The starting design is a nanobody that sits against an antibiotic biosynthesis monooxygenase from Actinomycetaceae.

Target sequence: MTFVNICALSYPQGAEKMIEERFAHRAEMVDTMEGFRAFKLLRPVEGENRYYVVTEWESEEAFNKYMEWRDTRPDPAKQPQNTGMEITLMNFETVEDTEVAGK

Starting nanobody: QVQLVESGGSLVQPGGSLRLSCAASGRTLSNYIVGWFRQAPGKEREFVAAIIMRSGRTNYADSAKGRFTLSRDNTKNTVYLQMNSLKPDDTAVYYCAALKVIPGADDDFYVPYWGQGTQVTVSS

In silico complex, binder last:
């Protein structure tokens, strides 16, 4: 059983390329965290209008440790920009996870 | 979404003190970074001070160190900026912002939620 955090990003029209480029150039620091398993950035296609930033963790404890560290990382002296974005955070536990063996 | 209302801005003499309040509604502040920023006429908005609500760790701009103090009251979902030894150069609109990090993103990719601002005027 794994813990999944989804950050849903609502965004202004025209921001799609900026968002995708920002994540393509990320430092991948989350990838080095203990208990980290997977990262996905999902572009909306139909039925949803927001990007989903998905991180998967061995446990909720691993995610909480990441967040404690992550909150120390922003430099508040760099002025926050009004991006026109809104976020919603959603947490899940994986109940069913089918792995494809050797395919 | 978190909504912020600043209060406490006033006219004060040089050397005086003020306490600004940033009251939050809609969400608790426990998972945000809360910052104070200010903007004087004709200038860009500048950082004053911030508190990481999860840990209580604070960070101050050089212009604020030794004069300004952040504190929080979790039961009132409120952050305070105590400003002492005020100078005319401190005259500005002071804004509170709640900053939400995006898990998995780089350090500086986050979403700010701004209050409307409160005017501080330091004049003899």
């Amino acid at each position: 059983m794994t813990f999944v955090n989804i950050c849903a990003l609502s965004y202004p029209q025209g921001a799609e390329k900026m968002i995708e480029e920002r994540f393509a150039h990320r430092a991948e620091m989350v990838d080095t965290m203990e208990g980290f398993r997977a990262f996905k950035l999902l572009r909306p296609v139909e039925g949803e209008n927001r990007y989903y930033v998905v991180t998967e963790w061995e446990s909720e404890e691993a995610f909480n440790k990441y967040m404690e560290w992550r909150d120390t990382r922003p430099d508040p002296a760099k002025q926050p920009q009004n991006t026109g974005m809104e976020i919603t955070l959603m947490n899940f536990e994986t109940v069913e996870d089918t792995e494809v063996a050797g395919k | 979404q978190v909504q912020l209302v600043e209060s406490g801005g006033s006219l004060v003499q040089p050397g005086g003190s003020l306490r600004l309040s940033c009251a939050a509604s809609g969400r608790t502040l426990s998972n945000y970074i809360v910052g104070w920023f200010r903007q004087a006429p004709g200038k860009e908005r500048e950082f004053v001070a911030a508190i990481i609500m999860r840990s209580g760790r604070t960070n101050y701009a050089d212009s604020a160190k030794g004069r300004f103090t952040l504190s929080r009251d979790n039961t009132k979902n409120t952050v305070y900026l105590q400003m002492n030894s005020l100078k005319p150069d401190d005259t500005a609109v002071y804004y509170c912002a709640a900053l939400k990090v995006i898990p998995g993103a780089d350090d500086d990719f986050y979403v700010p939620y701004w209050g409307q601002g409160t005017q501080v005027t330091v004049s003899s």

Residues are numbered sequentially along each chain, not by an antibody scheme. The binder's long CDR3 loop lies between the target's helical residues R22, F23, Y66 and R70 and its strand residues C7, L9, I87 and L89. CDR1 and CDR2 meet the target around D71, while the framework rests on the P76–P80 loop. All structures and effects described here are computed predictions of the interface, not measurements.

Each mutant is built on the running best, initially the starting design, and compared with it. Swaps are always in the binder.

Q: Binder A105, in CDR3, packs against target F23 and makes a backbone hydrogen bond to R70. What does A105→M do?

A: It is expected to reduce affinity. Methionine keeps both contacts and reaches target R22, but binder D106 loses its salt bridge to that arginine. The longer side chain may crowd its neighbours.

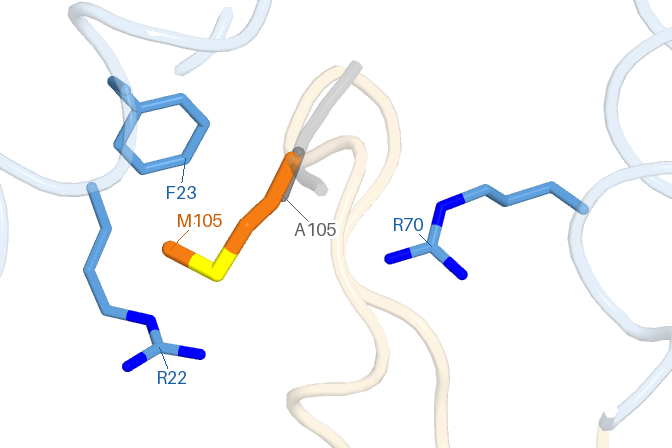
A105→M beside target R22, F23 and R70, with the old side chain gray, the new one orange and target residues blue. These views use one predicted model apiece and draw its polar contacts as dashes; some don't hold up in repeat predictions, and the text doesn't count them.

Q: What about A105→E, at the same spot beside target F23 and R70?

A: This swap is predicted to destabilize the complex severely. No reliable binding pose emerges, so any reason is tentative, but a larger, charged group may fit poorly against F23.

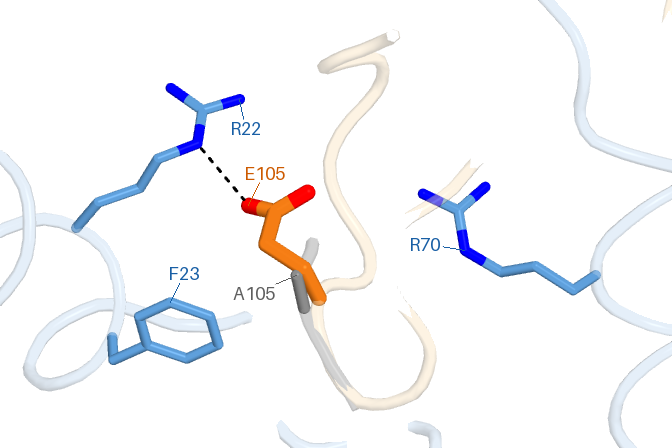
A105→E with target R22, F23 and R70.

Q: Binder V111, in CDR3, rests on target M85 and I87. How does V111→L fare?

A: Affinity is expected to fall. Leucine adds contact with target E86, but binder K100 and I102 lose their packing on L89 and L9. Extra length may nudge the loop off the strands.

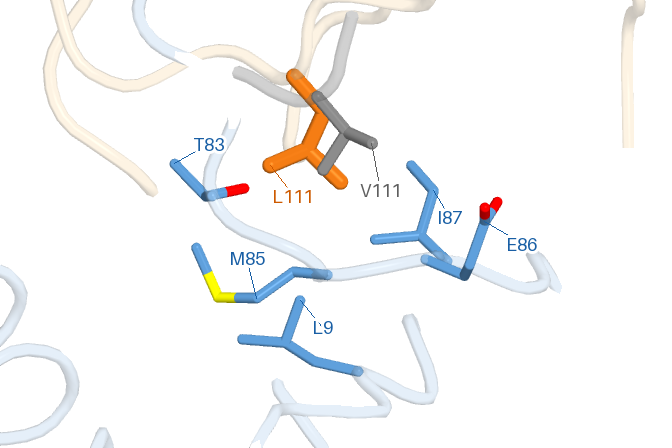
V111→L with target L9, T83, M85, E86 and I87.

Q: Binder F109, in CDR3, touches target M18, R22, F23 and M85. What follows from F109→L?

A: The mutant is predicted to destabilize the complex. Leucine keeps the other contacts but misses M18, suggesting that the aromatic ring fills this largely hydrophobic patch better.

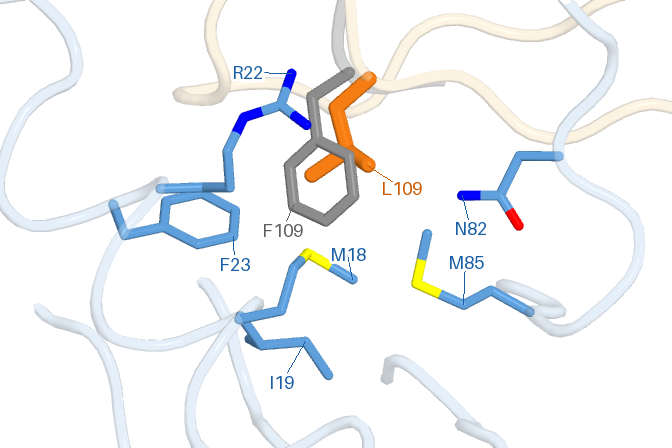
F109→L with target M18, I19, R22, F23, N82 and M85.

Q: Binder P103, in CDR3, nestles among target C7, F63, M67 and L89. What does P103→L do?

A: A large drop in affinity is expected. The mutant cannot be placed on the target with confidence. Proline plausibly both fits this pocket and holds the loop's shape.

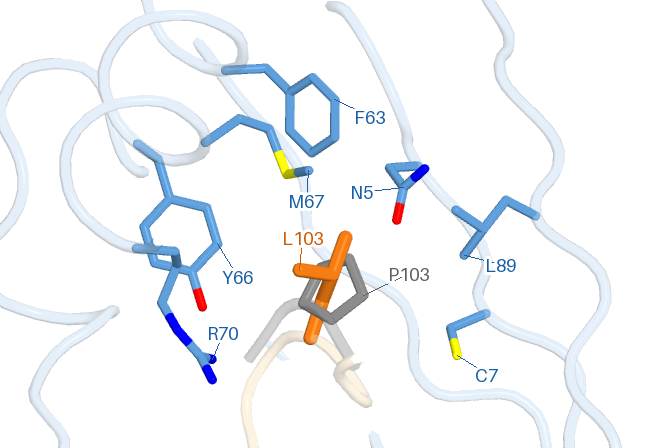
P103→L with target N5, C7, F63, Y66, M67, R70 and L89.

Q: Binder D107, in CDR3, forms a salt bridge with target R73 and a backbone hydrogen bond to R70. How does D107→W compare?

A: It is predicted to destabilize the complex. Tryptophan packs against target M29, W69 and R73 but makes neither polar interaction. The added surface apparently cannot replace the charge pair.

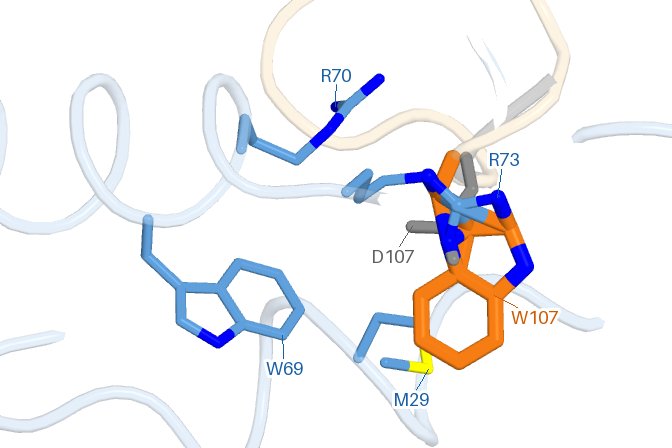
D107→W with target M29, W69, R70 and R73.

Q: And D107→T, replacing the same partner of target R73 with a small polar residue?

A: This is expected to reduce affinity. Threonine touches R70 and R73 without the salt bridge or backbone bond, so tryptophan's bulk was probably not the only problem.

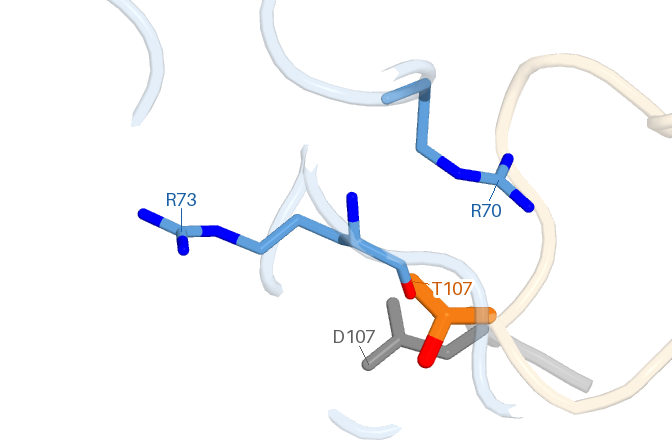
D107→T with target R70 and R73.

Q: Binder R57, in CDR2, only grazes target T72. What does R57→K do?

A: The swap is expected to enhance affinity, and this mutant becomes the running best. Lysine has no consistent target contact, while binder P103 loses F63 and A105 loses its bond to R70. The contacts do not explain the gain.

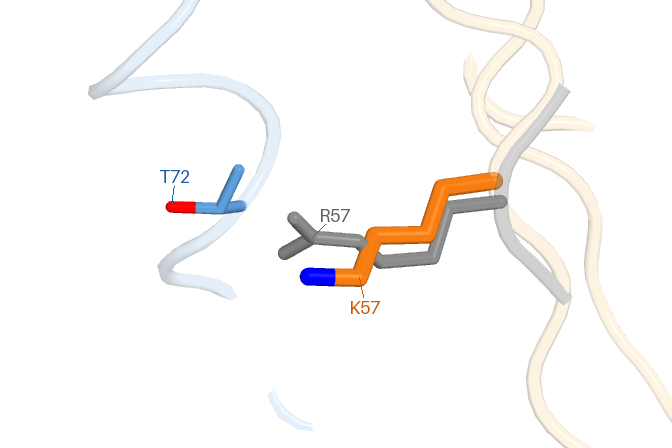
R57→K with target T72.

Q: With K57 carried forward, binder A105 still packs against target F23. What comes of A105→Y?

A: The complex is predicted to be strongly destabilized. Tyrosine hydrogen-bonds to target R22, and its backbone to R70, but binder D106 loses its bonds to both. The ring seems to displace the neighbouring loop residues.

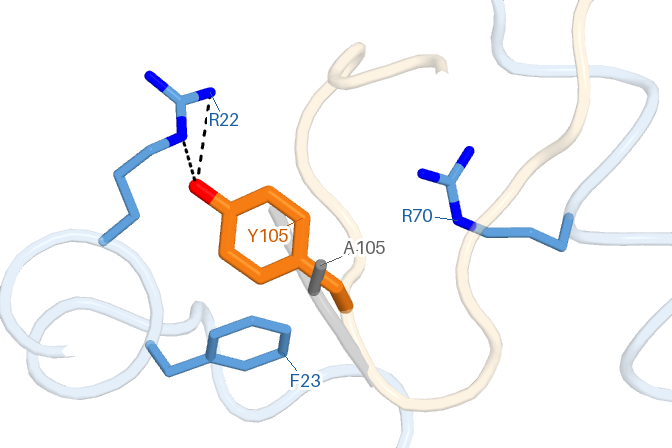
A105→Y with target R22, F23 and R70.

Q: How does A105→M, next to target F23, behave in the K57 background?

A: Here it is expected to reduce affinity sharply. Methionine again reaches target R22 as binder D106 loses that salt bridge, and binder I33 and V101 come away from P74. Crowding remains the likely cause.

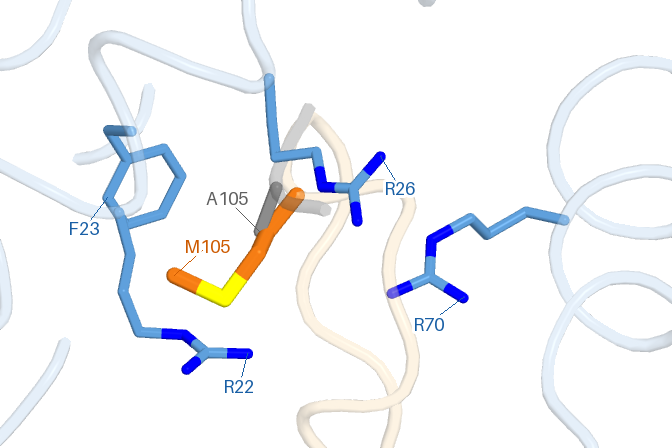
A105→M with target R22, F23, R26 and R70.

Q: Binder I33, in CDR1, lies against target D71 and P74. What does I33→V do?

A: It is predicted to destabilize the complex. Valine loses P74 and only brushes D71, so it is probably too short to span the gap.

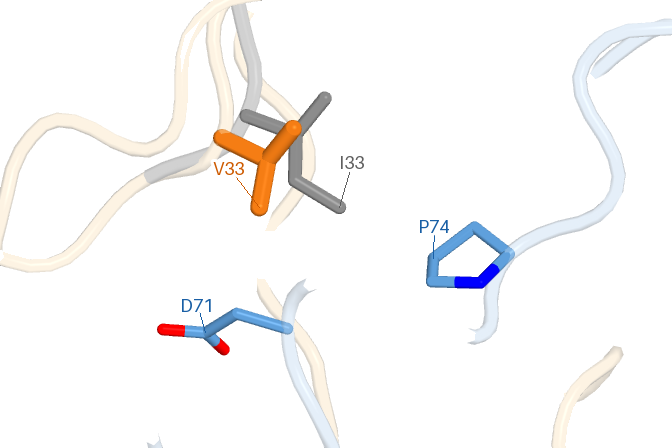
I33→V with target D71 and P74.

Q: What about A105→V, a modest enlargement against target F23?

A: Affinity is expected to fall steeply. Valine still packs on F23, and the contacts change too little to explain the loss. Taken together, the swaps here suggest room for little more than a methyl group.

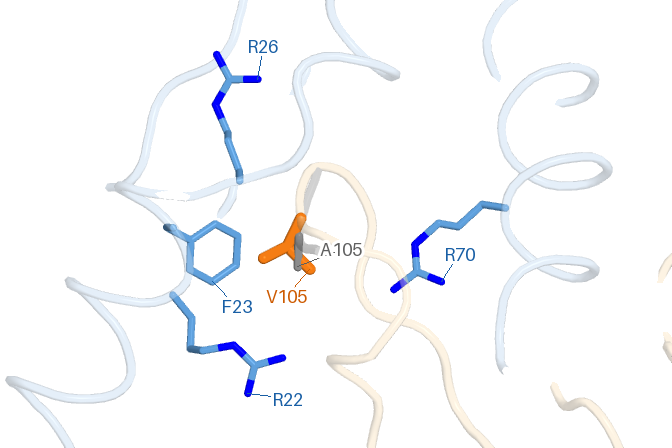
A105→V with target R22, F23, R26 and R70.

Q: Binder D107 still pairs with target R73 and bonds to R70 through its backbone. How does D107→Q fare?

A: The swap is predicted to destabilize the complex. Glutamine keeps the backbone bond and the packing on R73, but not the salt bridge. Every replacement here removes the negative charge, which is probably what matters.

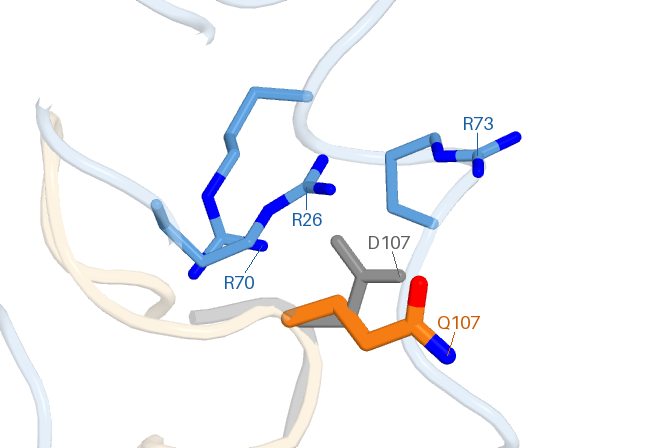
D107→Q with target R26, R70 and R73.

Q: In the running best, binder I102, in CDR3, touches target L9 and F23 and makes a backbone hydrogen bond to R70. What does I102→V do?

A: It is predicted to stabilize the complex and joins K57 in the running best. Valine keeps those contacts, while binder A105 gains target R22, D106 gains M29 and F109 loses M18. A smaller side chain may let the loop settle more comfortably.

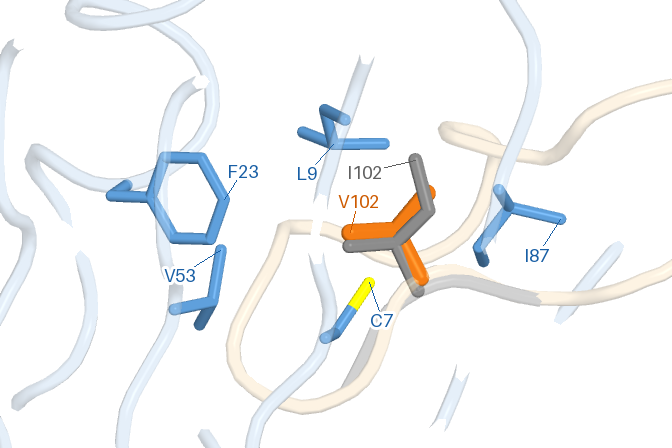
I102→V with target C7, L9, F23, V53 and I87.

Q: Binder Y110, in CDR3, packs against target P74 and P80. What follows from Y110→N?

A: Affinity is expected to rise, and N110 is carried forward with K57 and V102. Asparagine trades the proline contacts for a hydrogen bond to target R70. Binder L99 now reaches P74 and A105 regains its backbone bond to R70, though V102 loses its own, along with its contact with F23. The new polar link and L99's packing may outweigh these losses.

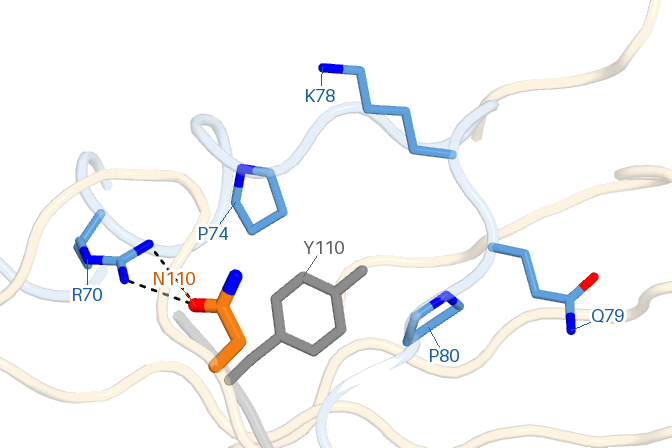
Y110→N with target R70, P74, K78, Q79 and P80.

Q: Binder V101, in CDR3, sits against target R70 and P74. What does V101→Q do?

A: It is predicted to destabilize the complex markedly. Glutamine only skims target R70, D71 and I87, and binder I33, I52 and R54 each lose packing on the same helix. A long polar side chain seems ill suited to this spot.

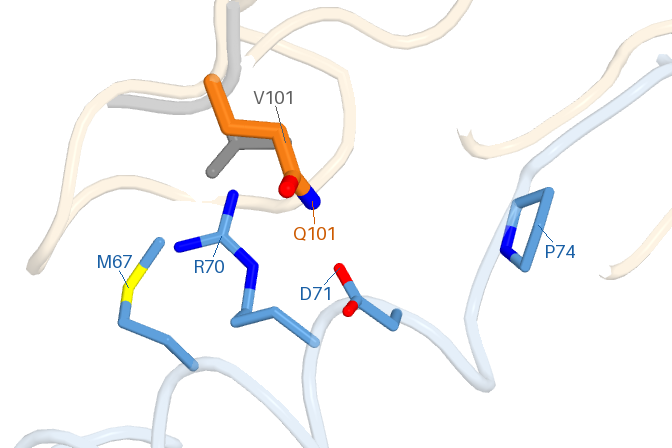
V101→Q with target M67, R70, D71 and P74.

Q: And V101→E, which puts a negative charge where valine meets target R70 and P74?

A: This swap is expected to reduce affinity greatly. Glutamate forms a salt bridge with R70, but it lies near the like-charged target D71, and both it and binder I33 lose P74. Since neutral glutamine also fares badly, losing compact hydrophobic packing is the likelier shared cause.

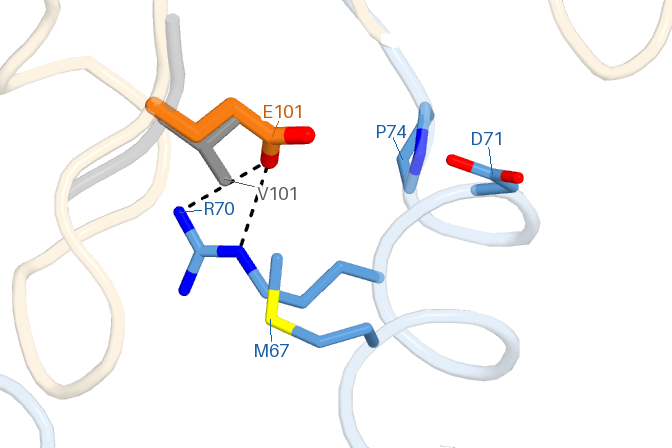
V101→E with target M67, R70, D71 and P74.

The best design overall carries R57→K + I102→V + Y110→N. Its interface is modelled with confidence, and it is expected to enhance affinity greatly over the starting design.

Final nanobody: QVQLVESGGSLVQPGGSLRLSCAASGRTLSNYIVGWFRQAPGKEREFVAAIIMRSGKTNYADSAKGRFTLSRDNTKNTVYLQMNSLKPDDTAVYYCAALKVVPGADDDFNVPYWGQGTQVTVSS

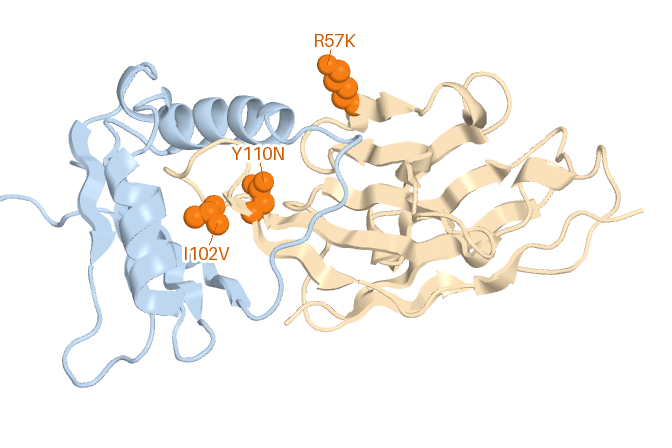
The whole final complex, with the target pale blue, the binder pale orange and the side chains that differ from the start as orange spheres.

For this target, the predictions favor a closely fitted CDR3. They prefer proline at binder position 103 against target C7, M67 and L89, alanine at 105 against F23, and an aromatic ring at 109 by F23 and M85. Compact valines suit 101, 102 and 111, while 33 needs isoleucine's reach to P74.

Among polar contacts, they favor aspartate at binder 107 paired with target R73, and asparagine at 110 hydrogen-bonded to R70. Lysine is preferred at 57, for no evident structural reason. The predictions argue against enlarging 103, 105 or 111, shrinking 33 or 109, neutralizing 107, or putting long polar residues at 101, even where the swap creates a new contact.